Learning what a CheY-like receiver domain favors in a nanobody

The target is a response regulator receiver domain protein (CheY-like) from Methanomicrobiales, possibly one domain of a longer chain: MSGILVVDDKPAHRDQIAEILTNAGYLVTGKASSGAEAITMFHQMEPDLVTLDLIMPDMNGMDLLRIMKGTSPMVSFLICTSICHEMIADLAKRSGADALFHKPISDSSLLAAVSKILGAPHQEKEA
The starting nanobody, numbered sequentially along the chain shown: DVQLVESGGGLVQPGGSLRLSCAASESLSNVLKVAWYRQGPGEQRELVAVINQFGVIDYADSVKGRFTISRDNAKNMVYLLMSNLRPEDTAVYYCNRGRNGPWGQGTQVTVSS

In silico complex, binder last:
Amino acid sequence: MSGILVVDDKPAHRDQIAEILTNAGYLVTGKASSGAEAITMFHQMEPDLVTLDLIMPDMNGMDLLRIMKGTSPMVSFLICTSICHEMIADLAKRSGADALFHKPISDSSLLAAVSKILGAPHQEKEA
Amino acid sequence: DVQLVESGGGLVQPGGSLRLSCAASESLSNVLKVAWYRQGPGEQRELVAVINQFGVIDYADSVKGRFTISRDNAKNMVYLLMSNLRPEDTAVYYCNRGRNGPWGQGTQVTVSS
Repeated sequence: MSGILVVDDKPAHRDQIAEILTNAGYLVTGKASSGAEAITMFHQMEPDLVTLDLIMPDMNGMDLLRIMKGTSPMVSFLICTSICHEMIADLAKRSGADALFHKPISDSSLLAAVSKILGAPHQEKEA
Repeated sequence: DVQLVESGGGLVQPGGSLRLSCAASESLSNVLKVAWYRQGPGEQRELVAVINQFGVIDYADSVKGRFTISRDNAKNMVYLLMSNLRPEDTAVYYCNRGRNGPWGQGTQVTVSS
């Protein structure tokens, strides 16, 4: 079962991302509001995909990306961030990001990227 | 959805080389990440190498320095160049975009004298 961990310190953004994913049929197994919480949930839930904001109160999101990628290289990371600097985008890519999006999040852009990683969302069982 | 098909396996002597191919049914721009896995007899499938759309690569420790993964977006191909092969590299090799399938038939690599 493919699970998604959503990491964002802003409740409205975190819940928006989770809602977009669940309404499309994907399984959100965790929502984290800090780097420390994300690391704990990452180990406990073993997600297939993490959406991650680079701005967090307790740690640099780039460092978090490197930590999680270093332990689980097949997990995919989508960066969803307000930061609009080419140098930051390049650093995220070199640190293991599989895609980057700028906020505000487009439903269709997020879902297109997730489907390229996880395939079609969970479907109802056959009738 | 993109289909991935493995080929290029065969019988090779220890120390030999093979290049495996992973053909995509459509543009690789629709596939963010491709990985090679392998499964030996009675063993679980294990990750061998992975490459993402930006060219970032990771290898299993057991193959570092001997195997090279690459992608050719123009030809919709991902390759695994295997050098200095050892008997423990004997396995069915699979390419996949995820961790959990669906899996193709794979391509058999047998390293034996």

All the complexes here are computer models, and every binding outcome is a prediction drawn from them, not a measurement.

1. The starting design is the first template. In its first binding loop, CDR1, what do V31L and L32E do together? Prediction: the mutant ranks about level, so the template stays. Val31 only grazes the target's Lys116, and Leu31 does the same. Leu32 rests on Lys116 and Ile117; Glu32 keeps those contacts and adds a hydrogen bond to Ser76, but it also sits near the target's Asp98. The new bond and the like-charge repulsion may offset each other.

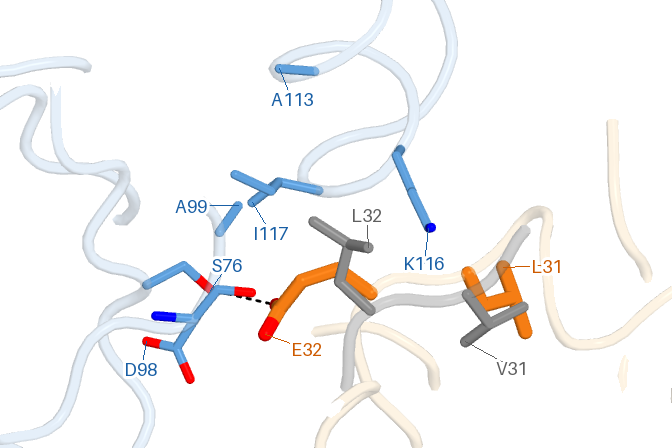
Close-up of V31L and L32E, with the old side chains in gray, the new ones in orange and target residues including Ser76, Asp98, Lys116 and Ile117 in blue. These views use one predicted model apiece and draw its polar contacts as dashes; some don't hold up in repeat predictions, and the text doesn't count them.

2. CDR3 has a glycine at position 98. What does G98H change? Prediction: predicted affinity increases, and this mutant becomes the template. Gly98 has only a slight contact with the target's Met74. His98 touches Met74 and Leu118, both lightly, while the binder's Leu47 loses its contact with Met74. The likely gain is simply a side chain where there was none.

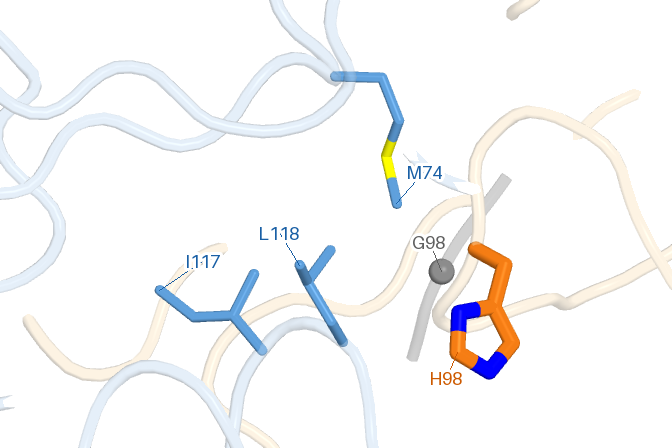
Close-up of G98H near target residues Met74, Ile117 and Leu118.

3. Next, one mutation goes into each binding loop: K33H in CDR1, Q53K in CDR2 and R99I in CDR3. How does the mutant fare? Prediction: it is a far poorer predicted binder, and the template is kept. In the template, Lys33 forms a salt bridge with the target's Asp98, Gln53 hydrogen-bonds to the backbone of Asp98, and Arg99 forms a salt bridge with Asp48. The mutant's model is too uncertain to show what replaces them. Losing the charge of Arg99 probably hurts, but the three mutations can't be separated.

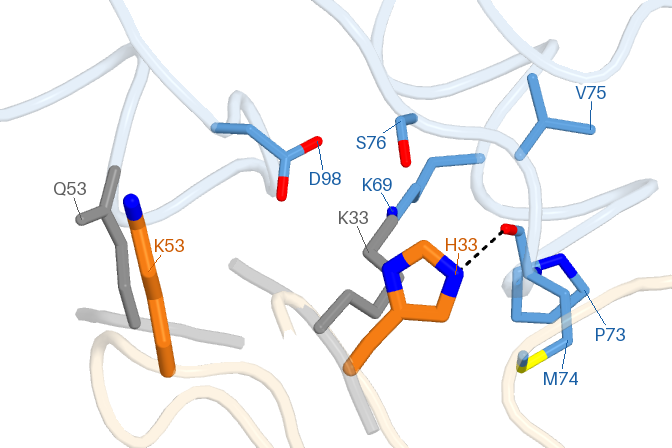
Close-up of K33H and Q53K around target residues Lys69, Pro73, Met74, Val75, Ser76 and Asp98.

4. Can CDR1 take K33P while CDR2 takes F54L? Prediction: the mutant comes out far behind, so the template remains. Lys33 supplies the salt bridge to Asp98 and hydrogen bonds to the backbone of Pro73 and Val75, and Phe54 lies against Lys93, Ala97, Asp98 and Ala99. No reliable pose emerges for the mutant. Proline can't carry the positive charge that Asp98 favors, which may be part of the problem; the share due to F54L is unknown.

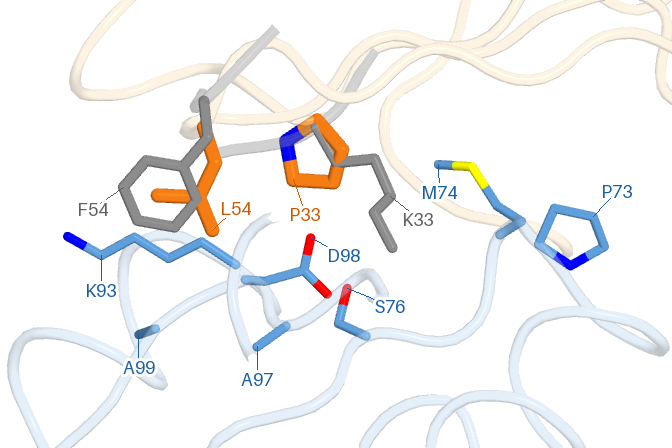
Close-up of K33P and F54L, with the mutant laid onto the template's pose, near target residues Met74, Lys93, Ala97 and Asp98.

5. What does Q53K do by itself in CDR2? Prediction: predicted affinity is far lower, and the template stands. Gln53 hydrogen-bonds to the backbone of Asp98. By charge alone, a lysine near an aspartate might look helpful, yet the modelled mutant has no dependable pose, and the contacts don't explain why.

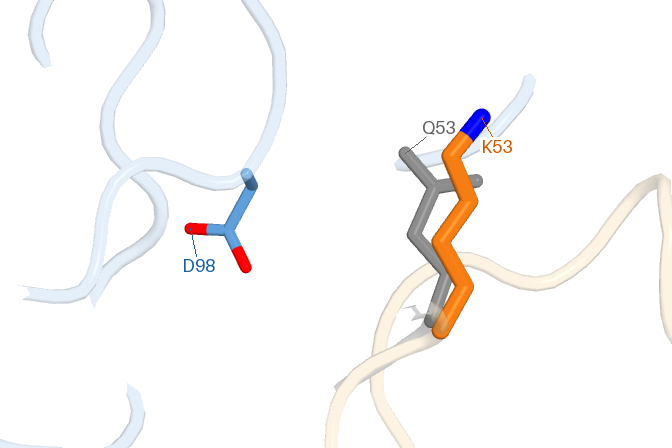
Close-up of Q53K beside target residue Asp98.

6. Consider three mutations at once: S29I and V31T in CDR1, and N52S in CDR2. Is the mutant stronger or weaker? Prediction: it ranks worse, and the template is unchanged. Ile29 loses the slight contact Ser29 had with Lys116. Thr31 gains a fuller contact with Lys116, but neighboring Leu32 lets go of Lys116 and Ile117. Asn52 hydrogen-bonds to Asp98, and Ser52 does not, perhaps because serine is shorter. Which mutation costs most is not isolated.

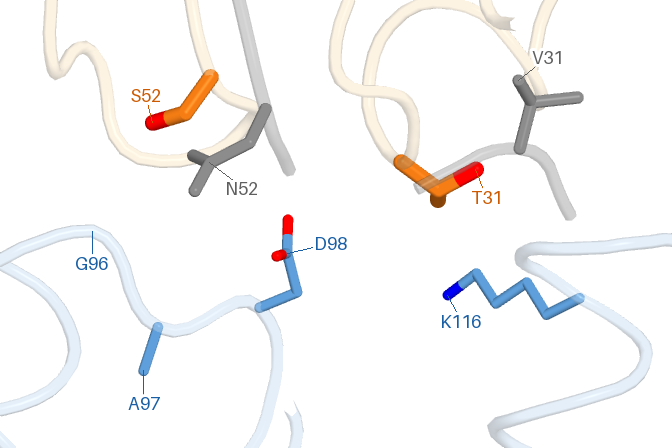
Close-up of V31T and N52S near target residues Gly96, Ala97, Asp98 and Lys116.

7. V50E and D58Y change CDR2, while R99I changes CDR3. What is the combined effect? Prediction: the mutant comes out behind, so the template is retained. Arg99 gives up its salt bridge with Asp48; Ile99 instead touches Leu118 and pairs backbone to backbone with Ile117. Glu50 meets the target only lightly, as Val50 did, and Tyr58 still rests on Pro73. The lost charge pairing at Asp48 is a plausible cause, though not a proven one.

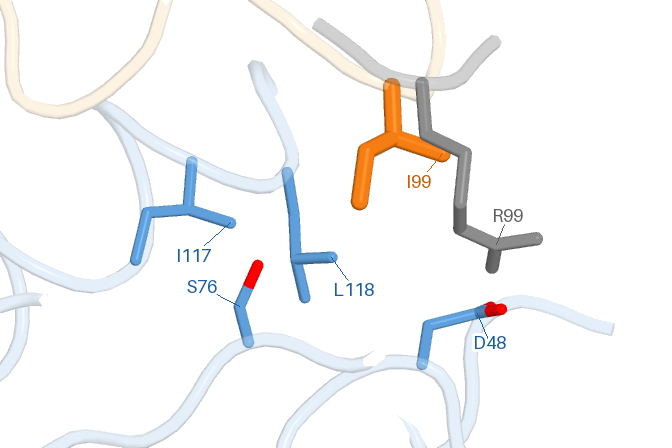
Close-up of R99I, with the old binder laid onto the new pose, near target residues Asp48, Ser76, Ile117 and Leu118.

8. What if F54Y in CDR2 is paired with R99G in CDR3? Prediction: predicted affinity decreases, and the template holds. Tyr54 keeps all of Phe54's contacts, with Lys93, Ala97, Asp98 and Ala99. Gly99 has no side chain to reach Asp48 or the backbone of Glu46, and keeps only a faint contact with Met74. The contacts point toward R99G as the costlier change, but the pair was not split.

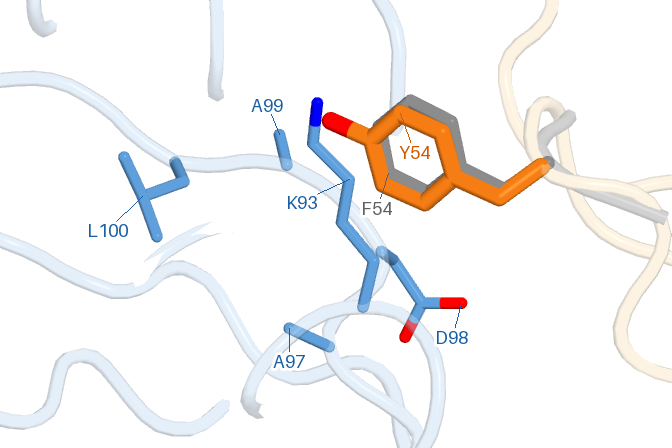
Close-up of F54Y near target residues Lys93, Ala97, Asp98, Ala99 and Leu100.

9. How does the nanobody respond to N52A and D58N in CDR2 together with R99W in CDR3? Prediction: this is a far poorer predicted binder, and the template stays in place. Asn52 bonds to Asp98, Asp58 rests on Pro73, and Arg99 holds Asp48. No trustworthy pose shows their replacements at work. Tryptophan is large but uncharged, so it can't restore the salt bridge, which may contribute to the drop.

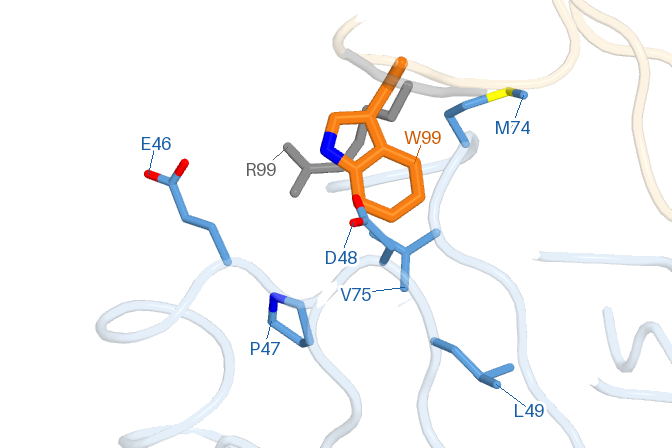
Close-up of R99W, with the mutant laid onto the template's pose, near target residues Glu46, Pro47, Asp48, Met74 and Val75.

10. At the far end of CDR2, does V56T matter? Prediction: the mutant is about even with the template, which carries on. Val56 has only a slight contact with Lys93, whereas Thr56 forms a hydrogen bond to the backbone of Lys93. One extra polar contact at this spot apparently adds little.

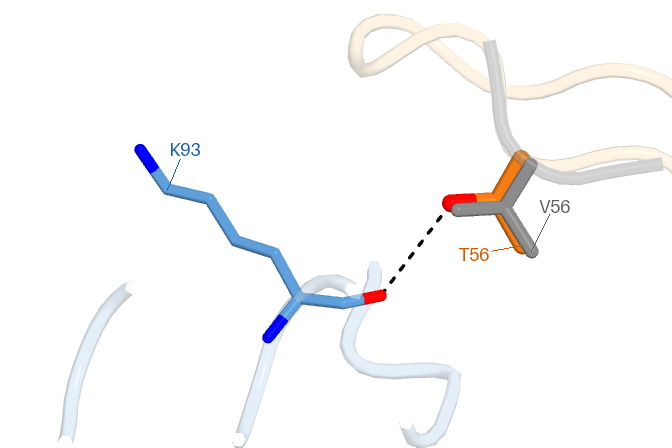
Close-up of V56T beside target residue Lys93.

11. N52D in CDR2 and R99K in CDR3 are both modest changes in size. What do they do together? Prediction: predicted affinity falls sharply, and the template is not replaced. Asn52 hydrogen-bonds to Asp98, and Arg99 pairs with Asp48 while also bonding to the backbone of Glu46. The mutant yields no dependable pose. Asp52 would bring a negative charge toward the negative Asp98, a likely penalty, but R99K may matter too.

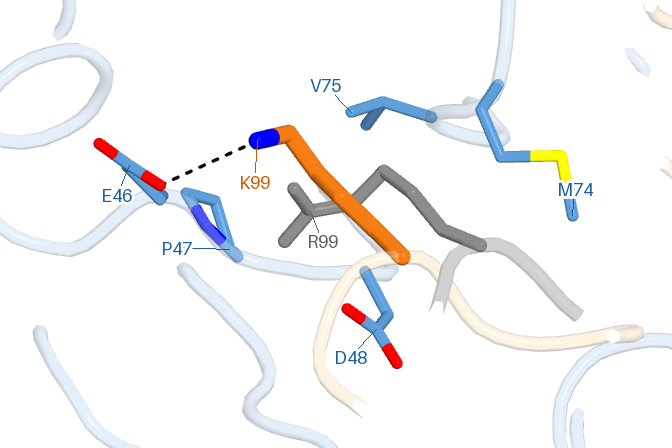
Close-up of R99K near target residues Glu46, Pro47, Asp48, Met74 and Val75.

12. Three CDR1 mutations arrive together: S29Y, N30E and A35V. Where does the mutant land? Prediction: it ranks better and becomes the new template. Tyr29 and Glu30 touch Lys116 as lightly as before, and Val35 stays against Met74. Elsewhere, the binder's Asp58 gains a salt bridge with the target's Lys69, and Arg99 gains contact with Glu46. Valine's extra bulk against Met74 may help, but the three mutations are not separated.

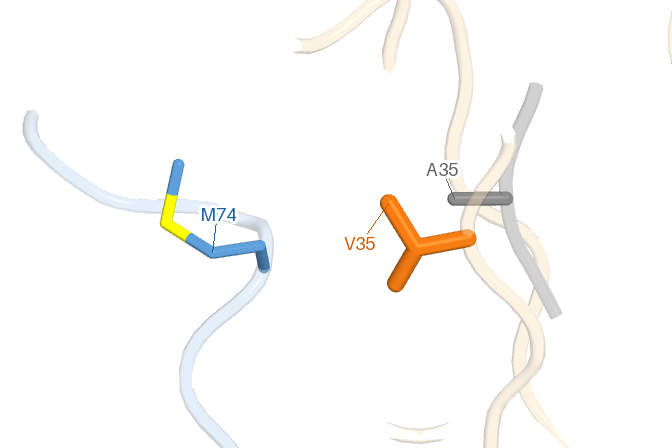
Close-up of A35V beside target residue Met74.

13. What does V31Y do alone in CDR1? Prediction: the ranking barely moves, so the template is kept. Tyr31 makes a fuller contact with Lys116 than Val31 did, but neighboring Leu32 loses Lys116 and Ile117. The gain and the loss may roughly cancel.

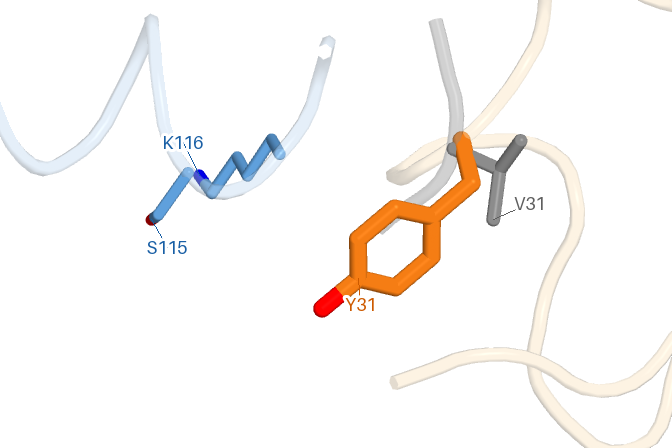
Close-up of V31Y near target residues Ser115 and Lys116.

14. Y29E and K33Y in CDR1 now join F54S in CDR2. Better or worse? Prediction: the mutant comes out far behind, and the template survives. Tyr29 has only a slight contact with Lys116, but Lys33 forms the salt bridge with Asp98, and Phe54 covers Lys93 and Asp98. The new pose can't be trusted in detail. Tyrosine is neutral at position 33, so losing the charge pairing is a likely part of the cost.

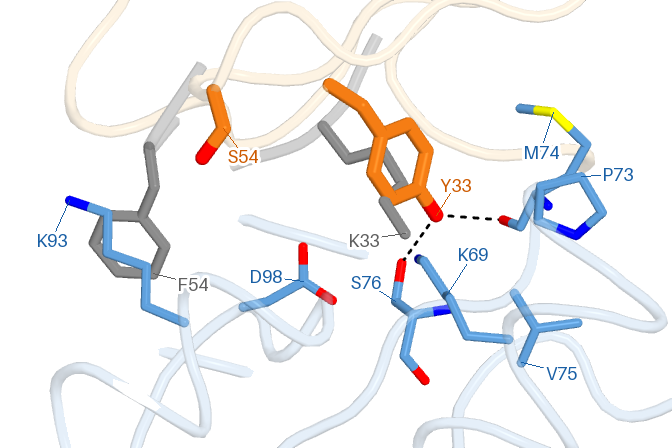
Close-up of K33Y and F54S near target residues Lys69, Met74, Val75, Lys93 and Asp98.

15. V31Y returns in CDR1, this time with N100S in CDR3. Does the pairing matter? Prediction: predicted affinity is higher, and this mutant becomes the template. Tyr31 now lies against Ala99, Phe101, Ala113 and Lys116. Ser100 keeps Asn100's hydrogen bond to Asp48 but drops the contact with Ser2. The broad aromatic contact may help, although V31Y alone made little difference, so the gain can't be assigned to it.

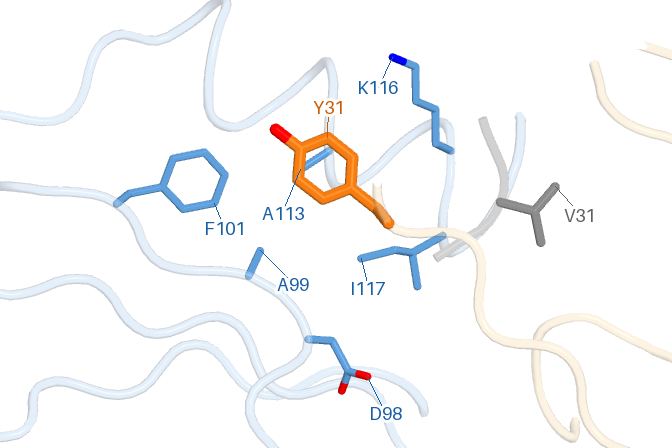
Close-up of V31Y, with the old binder laid onto the new pose, near target residues Ala99, Phe101, Ala113 and Lys116.

16. What is the effect of K33N, a single mutation in CDR1? Prediction: the mutant is a far poorer predicted binder, and the template stays. Lys33 forms a salt bridge with Asp98 and hydrogen bonds to the backbone of Pro73 and Val75. Asparagine is polar but uncharged, so it can't keep the salt bridge. The mutant's own pose is too uncertain to read.

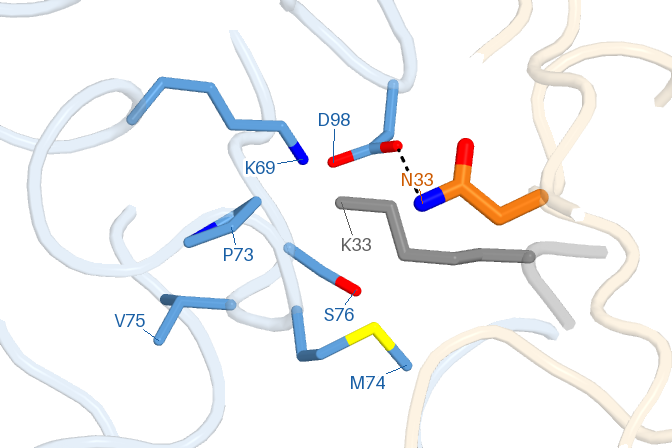
Close-up of K33N near target residues Lys69, Pro73, Met74, Val75, Ser76 and Asp98.

17. In CDR2, D58N keeps nearly the same size but removes a negative charge. What follows? Prediction: predicted affinity is far lower, so the template is retained. Asn58 still rests on Pro73, as Asp58 did, while His98 loses contact with Asp48. The positive Lys69 lies close by, so the missing charge is a reasonable explanation.

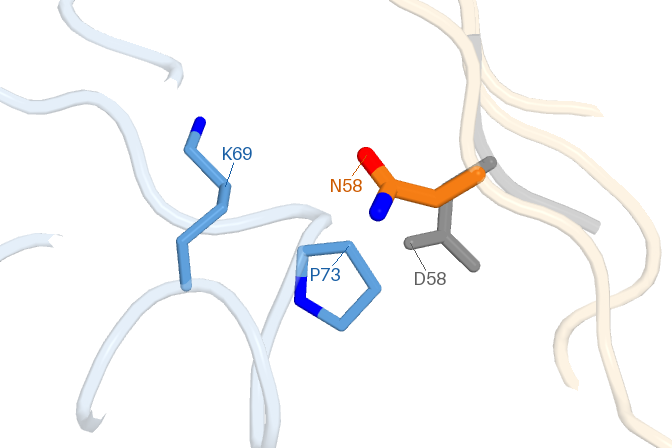
Close-up of D58N near target residues Lys69 and Pro73.

18. How does CDR1 fare with Y29S and V35A? Prediction: the mutant ranks far worse, and the template is unchanged. Neither Tyr29 nor Ser29 holds a steady contact. Ala35 still touches Met74, but Tyr31 loses Phe101 and His98 loses Asp48. The smaller side chain at 35 may support its surroundings less well, though the pair is not separated here.

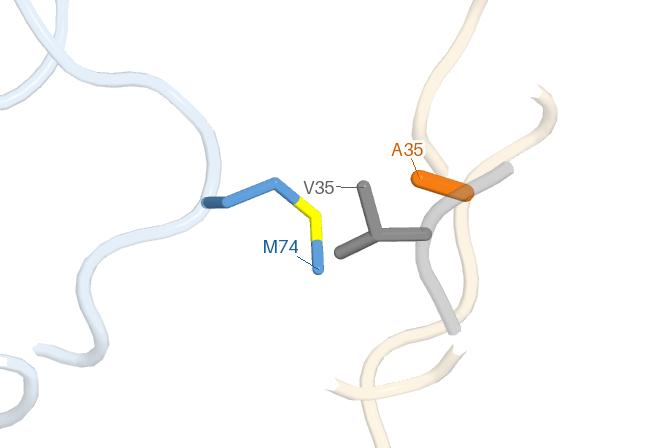
Close-up of V35A beside target residue Met74.

19. Y29S appears again in CDR1, now with Q53S in CDR2. What is the result? Prediction: the mutant comes out ahead and becomes the template. Position 29 again has no steady contact. Ser53 gives up Gln53's hydrogen bond to the backbone of Asp98 and only grazes that residue, while Lys33 gains contact with Met74 and Phe54 with Ala97. A smaller residue at 53 may let its neighbors settle closer, but the two mutations arrive together.

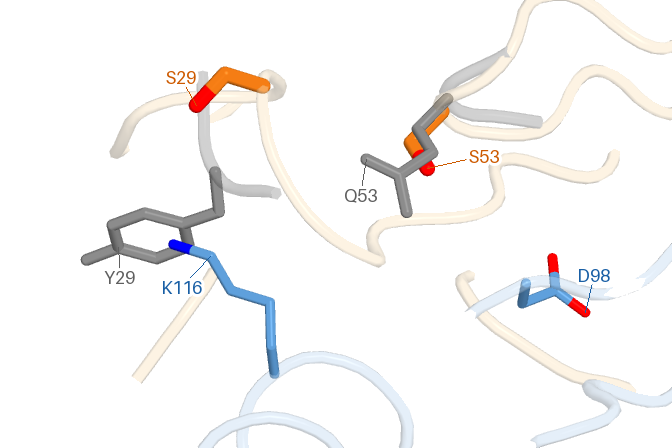
Close-up of Y29S and Q53S near target residues Asp98 and Lys116.

The mutant of trial 19 is the overall best, with a predicted affinity far higher than that of the starting design: DVQLVESGGGLVQPGGSLRLSCAASESLSEYLKVVWYRQGPGEQRELVAVINSFGVIDYADSVKGRFTISRDNAKNMVYLLMSNLRPEDTAVYYCNRHRSGPWGQGTQVTVSS

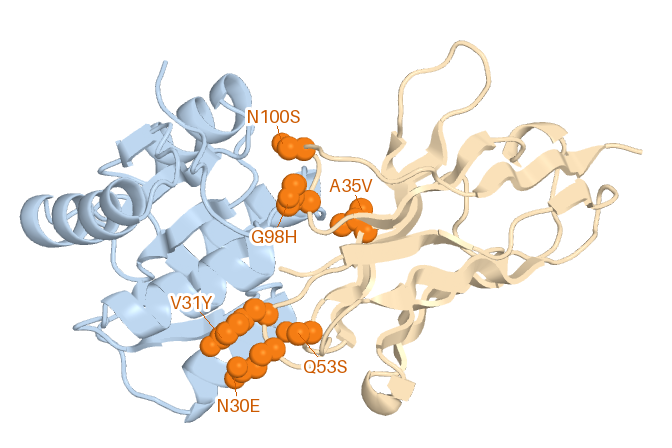
The whole final complex, with the target in pale blue, the binder in pale orange and the side chains that differ from the start as orange spheres.

What this target wants from a binder

The predictions favor charge pairing first. Position 33 wants lysine, facing the target's Asp98: K33N alone is far worse, and His, Pro and Tyr fail in combinations. Position 58 wants aspartate, near Lys69, since D58N alone is far worse. Position 99 appears to want arginine for Asp48 and the backbone of Glu46; Ile, Gly, Trp and Lys all accompany losses, but never alone.

Around these charges, the predictions favor side chains that fill space. His98 helps by itself, beside Asp48 and Leu118. Val35 against Met74 looks better than alanine, and Phe54 suits the surface around Lys93 and Ala97, though neither was tested alone. Tyr31 reaches Ala99, Phe101 and Ala113, but its benefit appears only alongside N100S. Asn52 is best kept for its bond to Asp98, again with the doubt that its replacements always had company.

Some positions are forgiving. V56T changes little, as does L32E with V31L, and position 29 has little steady contact. At position 53, avoid lysine; serine is accepted, at least together with Y29S. Above all, the predictions advise against removing the charges at 33 and 58, and against placing a negative charge at 52, facing Asp98.